A nanobody against a Fretibacterium phage tail assembly protein

The starting design was a 126-residue nanobody that sat on a helical surface of a phage tail assembly protein from Fretibacterium, touching it with all three binding loops, CDR1 to CDR3. Every structure and outcome described here is a computed view of that interface, not a laboratory measurement. Residues are numbered sequentially along each chain, without an antibody scheme.

Target, possibly one domain of the protein: MQIKLSHPVVSDGTELRVLNLRRPKVRDVLLAAKIGGTDEEKEIRVLANLCEVAPDVVEELDMADYKKLQDGYRSFFEEDGRA

Starting design: QVQLQESGGGLVAAGGSLRLSCAASGNTSRIFKTGWYRQAPGKERELVASILIDGSTNYADSVKGRFTISRDNAKNTVYLAMASLKPEDTAVYYCAAALLGDLFSVFSDGGRAGYWGQGTQVTVSS

Computed backbone of the complex, before any changes:
């Protein structure tokens, strides 16, 4: 899933305008749940791993773009609800 | 879209045993974590025990060695076996579930799970 950033971020001298959010697996959530840290740090770790970027990249996102990642994650589960 | 129903509470003498059940229905394949919480009068609700989708468990220090959480996937039911009960275990016990699609609920140990049962009273007499 492609996430277009309204506010690009710089990572290691490279400007990122798009993040590619992969479909989550149970393991992605289990690994974060078993690592220490705050609830927010765990969520950032899941989203960063799904985008294949360092957590610092996600931490530097505009909040509107971070919300796009949250919505993208949630959307992978909407097909199990009701159409 | 998950419903939880607790059962098995009641009055028991100190040193006794009870087994609580939490039956889940609805979209149960998405449950990442099921937890038992309790709230005594005048106290904040606290986590007692939890079980993750992979079967790993966590216990509050106050119940380690006395309580056991387990799950029967065929019945969509999570159990809390309580042994060596003490008067301080007296509380309303709640079952709660967090679903995979809600990272906020998944990572909360403070009782922000998305779905809750109605509660069952456990009273331990001295």
């Amino acid at each position: 899933m492609q996430i277009k950033l309204s506010h690009p971020v710089v990572s290691d001298g490279t400007e990122l305008r798009v993040l590619n959010l992969r479909r989550p697996k149970v393991r992605d959530v289990l690994l974060a749940a078993k690592i220490g840290g705050t609830d927010e740090e765990k969520e950032i770790r899941v989203l960063a791993n799904l985008c294949e970027v360092a957590p610092d990249v996600v931490e530097e996102l505009d909040m509107a773009d971070y919300k796009k990642l949250q919505d993208g994650y949630r959307s992978f589960f909407e097909e199990d609800g009701r159409a | 879209q998950v419903q939880l129903q607790e059962s098995g509470g009641g009055l028991v003498a100190a040193g006794g045993s009870l087994r609580l059940s939490c039956a889940a229905s609805g979209n149960t394949s998405r449950i990442f974590k099921t937890g038992w919480y309790r709230q005594a009068p005048g106290k904040e609700r606290e986590l007692v025990a939890s079980i993750l989708i992979d079967g790993s468990t966590n216990y509050a220090d106050s119940v380690k060695g006395r309580f056991t959480i387990s799950r029967d996937n065929a019945k969509n039911t999570v159990y809390l076996a309580m042994a060596s009960l003490k008067p301080e275990d007296t509380a309303v016990y709640y079952c709660a579930a967090a679903l995979l699609g809600d990272l906020f609920s998944v990572f909360s140990d403070g009782g922000r799970a998305g779905y809750w049962g109605q509660g069952t009273q456990v009273t331990v007499s001295s």

From CDR3, Phe107 lay among the target's Val29, Ala32, Ala33, Asp39, Lys42, Glu43 and Val46, while Leu103 and Leu100 extended the contact to target Tyr73 and Phe77. Phe32 of CDR1 and Leu52, Ile53 and Asp54 of CDR2 gathered around target Leu30. Salt bridges joined the binder's Arg30, Asp54 and Arg112 to the target's Asp80, Lys34 and Asp39, respectively. Each round made two replacements in the working design, the best so far, and was judged against it.

Round 1 introduced I53Q and F107L, which worsened predicted binding. Ile53 had rested on target Val26 and Leu30, and Phe107 had spanned the patch from target Val29 to Val46, but the variant could not be placed with confidence. A polar amide facing aliphatic side chains, or a leucine too small to stand in for the ring, could each have been responsible. The starting design was retained.

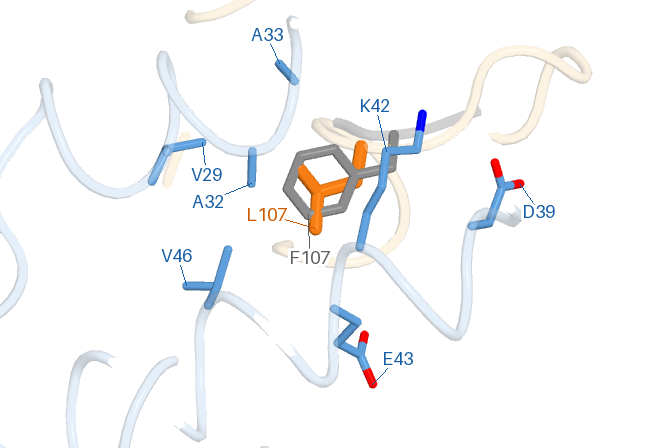
F107L, with the old side chain in gray, the new one in orange, and target residues including Val29, Ala33, Lys42 and Val46 in blue. Here and below, any dashes link polar atoms that lie close in one sampled model; the text follows the consensus of the predictions, so the two can differ.

In round 2, the effect of G101Y and L103V on modelled binding was detrimental, and the pair was dropped. Gly101 had only grazed target Tyr73, Arg74 and Phe77, whereas Leu103 had nestled against target Glu43, Val46, Leu47 and Tyr73. No reliable arrangement emerged afterward. Valine is a carbon shorter than leucine and may have failed to reach that surface.

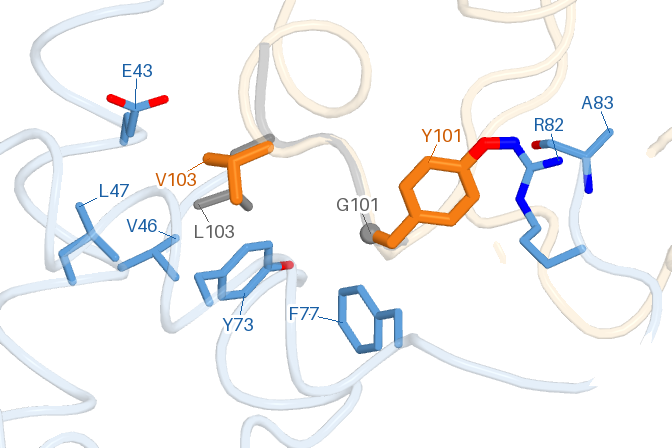
L103V and G101Y, with target residues including Glu43, Val46, Leu47, Tyr73 and Phe77.

With F32N and F104I in place in round 3, the binder was expected to bind far worse. Its position on the target became uncertain, and neither replacement was kept. Phe32 had covered target Val29, Leu30 and Ala33, while Phe104 had hardly met target Glu43. The likelier cause was therefore the small, polar asparagine, a poor partner for three nonpolar side chains.

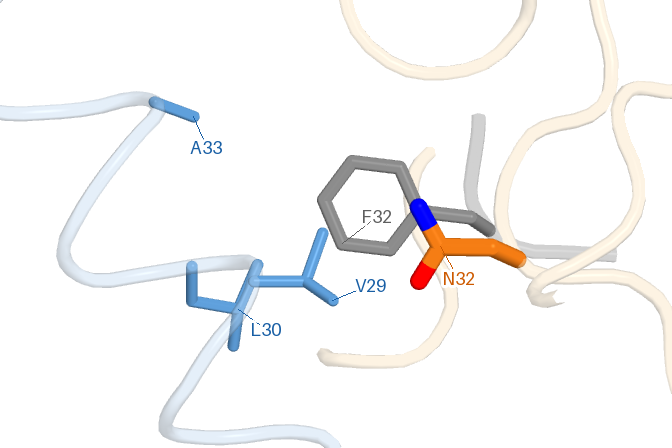
F32N beside target Val29, Leu30 and Ala33.

Round 4's D54T and L100I were predicted to be affinity-reducing and were set aside. Asp54 had touched target Leu30 and paired with Lys34; Leu100 had lain on target Val29 and Phe77, its backbone hydrogen-bonded to Tyr73. The new contacts could not be established. Threonine lacks the charge for a salt bridge, however, and isoleucine branches next to the backbone, which might have disturbed the loop.

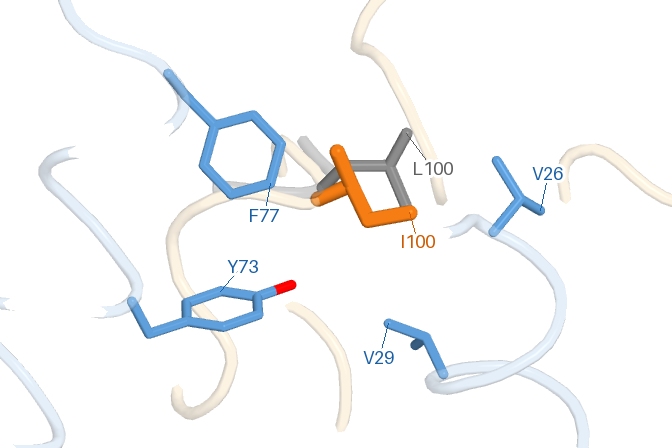
L100I with target Val26, Val29, Tyr73 and Phe77.

In computed binding, the N27S and L52F variant of round 5 was impaired, so the starting design stood. Asn27 had made no lasting contact, and Leu52 had leaned on target Leu30. A rigid ring at position 52 may have crowded that spot, although the variant gave no dependable complex in which to check.

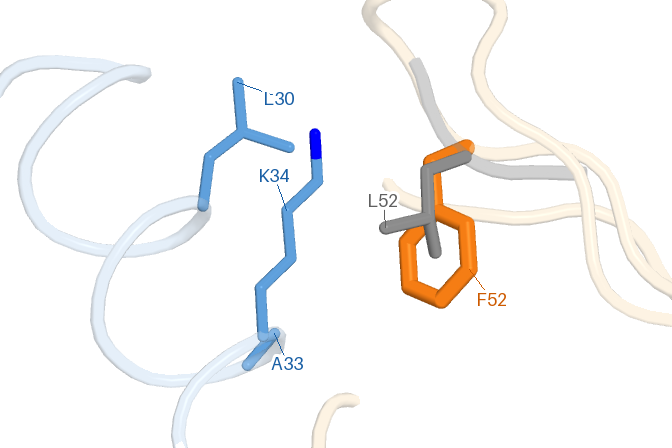
L52F near target Leu30, Ala33 and Lys34.

Predicted affinity following G101Y and D109S, in round 6, turned out higher, and this variant became the working design. Tyr101 lay against target Phe77, which glycine had only brushed. Asp109 had lacked a steady partner, but Ser109 hydrogen-bonded to target Asp39 through both backbone and side chain. Trading a carboxylate for a hydroxyl near that acid plausibly relieved repulsion too. Since Tyr101 was acceptable here, suspicion for round 2 fell mainly on L103V.

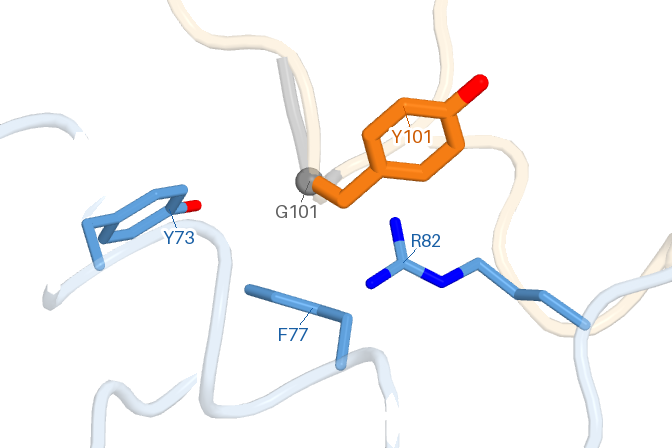
G101Y with target Tyr73, Phe77 and Arg82.

Round 7 brought F32L and F107Y, which greatly worsened predicted binding and were discarded. The contacts of Phe32 around target Leu30, and of Phe107 from target Val29 to Val46, gave way to an uncertain placement. Leucine preserves nonpolar character but loses the flat ring, while tyrosine adds a hydroxyl that needs room and a hydrogen-bond partner. Either could have spoiled a close fit.

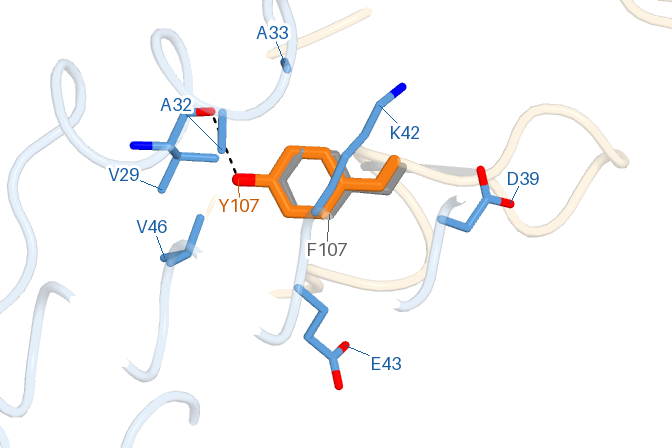
F107Y among target residues including Val29, Ala32, Asp39, Glu43 and Val46.

The modelled effect of Y101F and L103I in round 8 was strongly detrimental, and the working design stayed as it was. Phe101 met target Phe77 just as tyrosine had. Leu103 by then touched target Val29, Glu43, Val46 and Tyr73; isoleucine lost Val29, and a hydrogen bond from binder Ser109 to target Asp39 also disappeared. Moving the side chain's branch point may have shifted CDR3 enough to affect both.

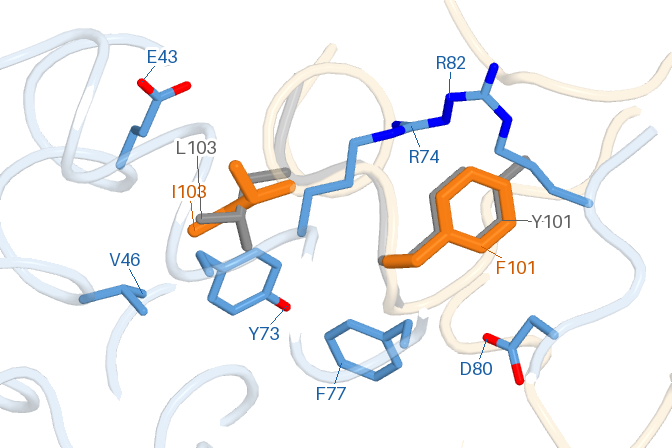
L103I and Y101F, with target residues including Glu43, Val46, Tyr73 and Phe77.

Carrying F32V and I53V, the binder of round 9 was expected to hold the target far less well, and it was not pursued. Phe32 and Ile53 had together covered target Val26, Val29, Leu30 and Ala33, and with two valines no convincing binding mode was found. Both positions remained hydrophobic, which suggested that this patch also required sufficient size and a matching shape.

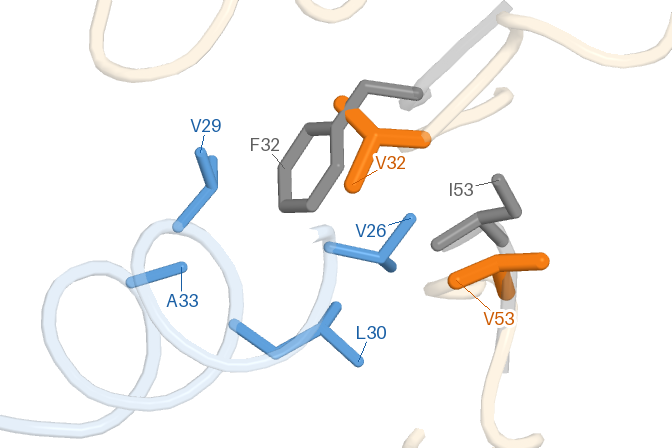
F32V and I53V with target Val26, Val29, Leu30 and Ala33.

Round 10's F32I and S109D were computed to be sharply affinity-reducing, and both were rejected. The pair removed the ring from target Val29, Leu30 and Ala33 and restored an acid where serine had bonded to target Asp39, leaving the complex poorly defined. The two costs could not be separated, but asparagine, leucine, valine and isoleucine at position 32 had now each accompanied a large decline.

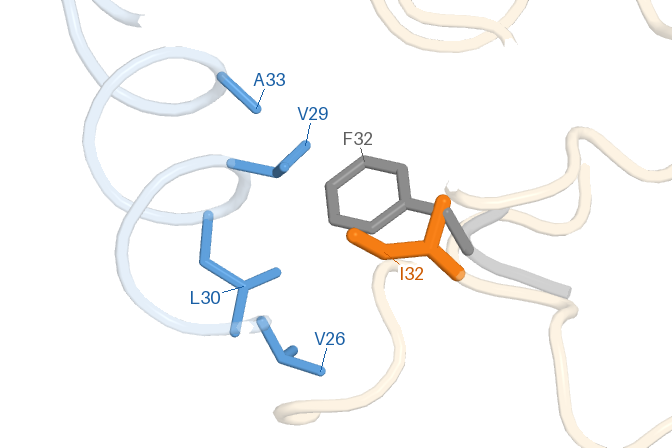
F32I facing target Val26, Val29, Leu30 and Ala33.

In predicted binding, the D54S and Y101K variant of round 11 was severely impaired and went no further. Ser54 still touched target Leu30 but lost the salt bridge to Lys34, and binder Ile53 slipped off Leu30. Lys101 kept tyrosine's contact with target Phe77. Both replacements made the binder more positive, probably a disadvantage near the target's Lys34 and Arg74.

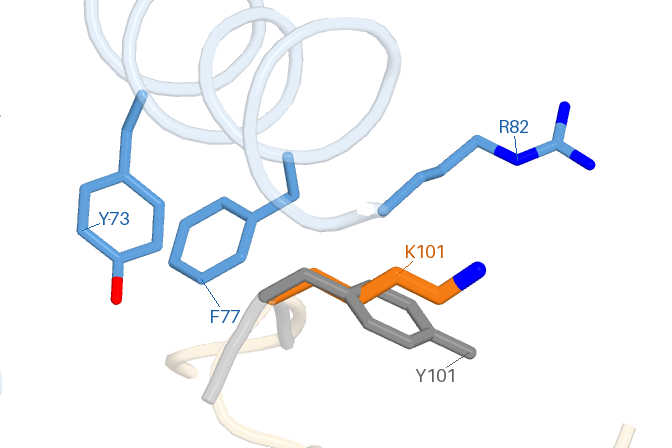
Y101K with target Tyr73, Phe77 and Arg82.

After L100M and Y101E in round 12, computed affinity turned out higher, and both were carried forward. Met100 kept the backbone hydrogen bond to target Tyr73 and the contact with Phe77, though not leucine's contact with Val29. Glu101 still lay on target Phe77, while binder Ile53 lost target Val26. These contacts did not explain the gain. A negative charge near target Arg74 may have helped, but the flexible methionine could also have contributed.

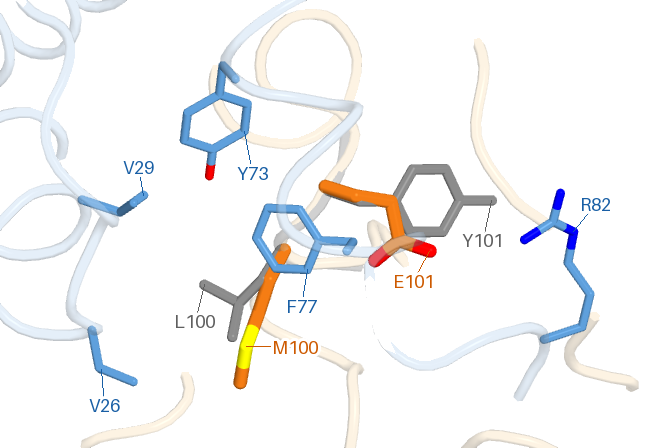
L100M and Y101E, with target Val26, Val29, Tyr73, Phe77 and Arg82.

Round 13 combined I53F and D54G, which made predicted binding much worse and were not adopted. Both original residues had touched target Leu30, with Asp54 also bridging to Lys34, and the variant found no well-supported position. Glycine removed the charge and may have loosened CDR2, while phenylalanine may have been too bulky for the space that isoleucine had occupied.

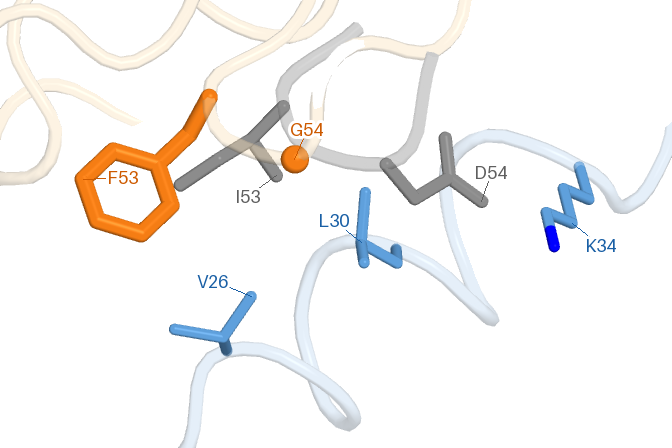
I53F and D54G beside target Val26, Leu30 and Lys34.

In round 14, the effect of F104R and V106I on modelled binding was favorable, and the pair entered the working design. Val106 had scarcely reached target Val29, whereas isoleucine, one carbon larger, settled against it. Arg104, like the phenylalanine before it, only skimmed target Glu43. The gain may have come from the added nonpolar contact, from longer-range attraction between arginine and glutamate, or from both.

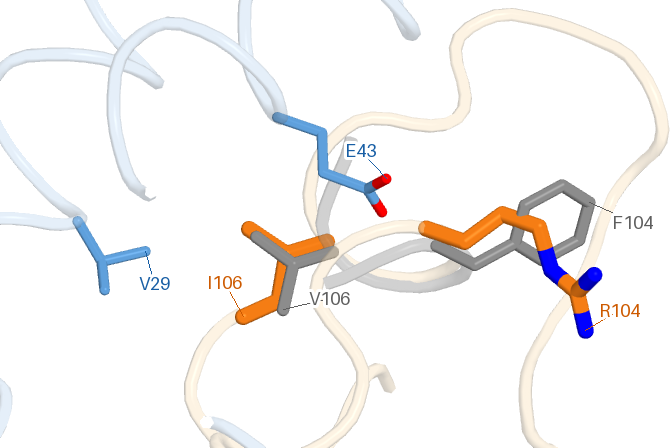
V106I and F104R with target Val29 and Glu43.

With R30D and L103F in place in round 15, the binder was predicted to bind far worse, and the working design was retained. Arg30 had lain along target Phe77 and hydrogen-bonded to its backbone; the short aspartate held no steady contact. Phe103 exchanged target Val29 for Leu47 while keeping Glu43, Val46 and Tyr73. Elsewhere, binder Phe32 regained target Ala33, but Ser109 lost a hydrogen bond to target Asp39. The lost contacts apparently outweighed the new packing.

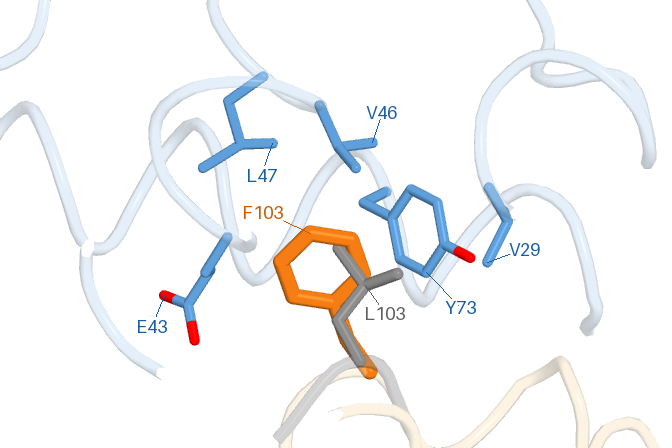
L103F among target Val29, Glu43, Val46, Leu47 and Tyr73.

Round 16's R30K and D54S were predicted to be affinity-reducing and were left out. Lys30 preserved the hydrogen bond to the backbone of target Phe77 but not the packing, perhaps because it lacked arginine's flat guanidinium group. Ser54 again stayed on target Leu30 without the bridge to Lys34. A new salt bridge between binder Arg104 and target Glu43 evidently did not compensate.

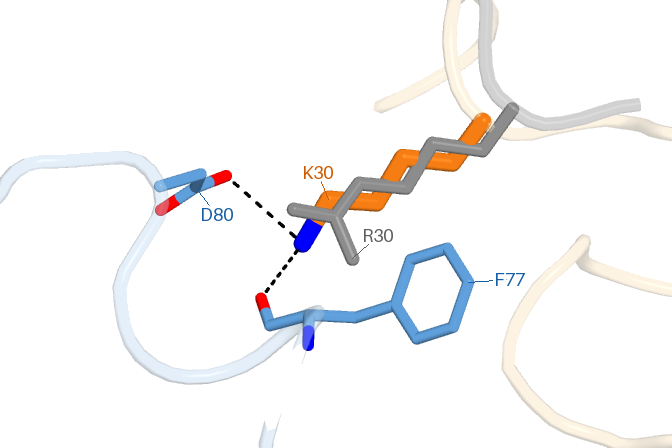
R30K near target Phe77 and Asp80.

Modelled affinity following E101R and I106V, in round 17, turned out lower, and neither was kept. Glu101 had by then rested on both Arg74 and Phe77 of the target; arginine retained Phe77 but brought a like charge close to Arg74. Val106 drew back from target Val29, and Ser109 lost a hydrogen bond to target Asp39. Repulsion and these losses plausibly outweighed the contacts gained by binder Phe32 with target Ala33 and by Met100 with target Val26 and Val29.

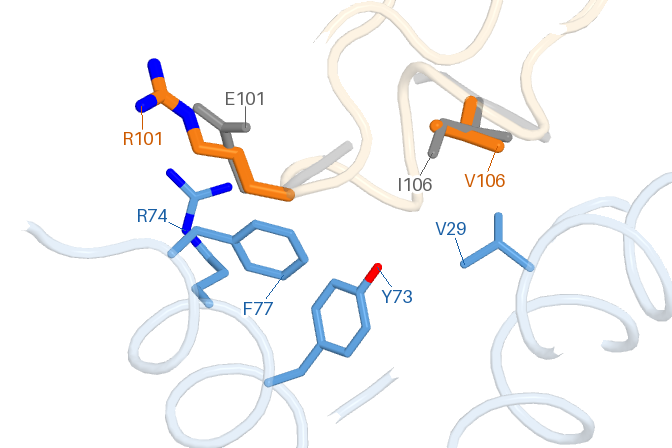
E101R and I106V, with target Val29, Tyr73, Arg74 and Phe77.

The best design overall was the one from round 14, which differed from the start by L100M, G101E, F104R, V106I and D109S, all in CDR3. It was predicted to bind far better than the starting design, with a confidently modelled interface.

Final design: QVQLQESGGGLVAAGGSLRLSCAASGNTSRIFKTGWYRQAPGKERELVASILIDGSTNYADSVKGRFTISRDNAKNTVYLAMASLKPEDTAVYYCAAALMEDLRSIFSSGGRAGYWGQGTQVTVSS

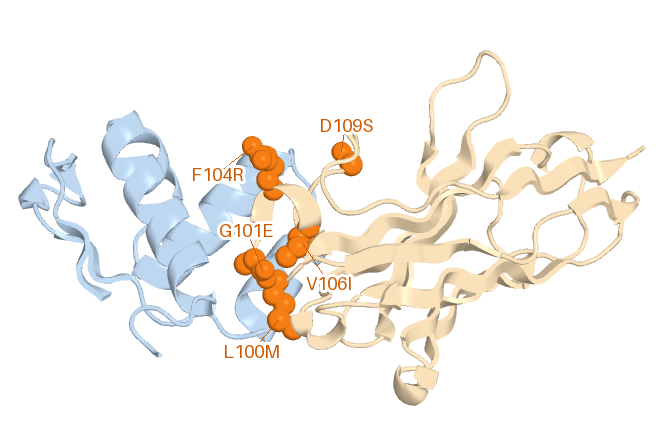
The whole final complex, with the target in pale blue, the binder in pale orange and the side chains that differ from the start as orange spheres.

Because replacements came in pairs, the preferences of single positions remained inferences. The predictions favored a closely fitted nonpolar core over the target's Val29, Leu30 and Val46, built from phenylalanine at binder positions 32 and 107, leucine at 52 and 103, and isoleucine at 53 and 106. Met100 suited the surface at target Phe77, with its backbone bonded to Tyr73. Around that core they favored matched polar partners: binder Arg30 on target Phe77, Asp54 opposite target Lys34, Glu101 beside target Arg74, Ser109 bonded to target Asp39, and possibly Arg104 near target Glu43.

The predictions disfavored every variant that altered binder Phe32, Leu52, Ile53, Leu103 or Phe107, even conservatively. They also argued against giving up Arg30 or Asp54, placing a positive charge at 101, or returning an acid to 109. What they rewarded was leaving those anchors intact while adjusting the neighboring CDR3 positions to the target's local shape and charge.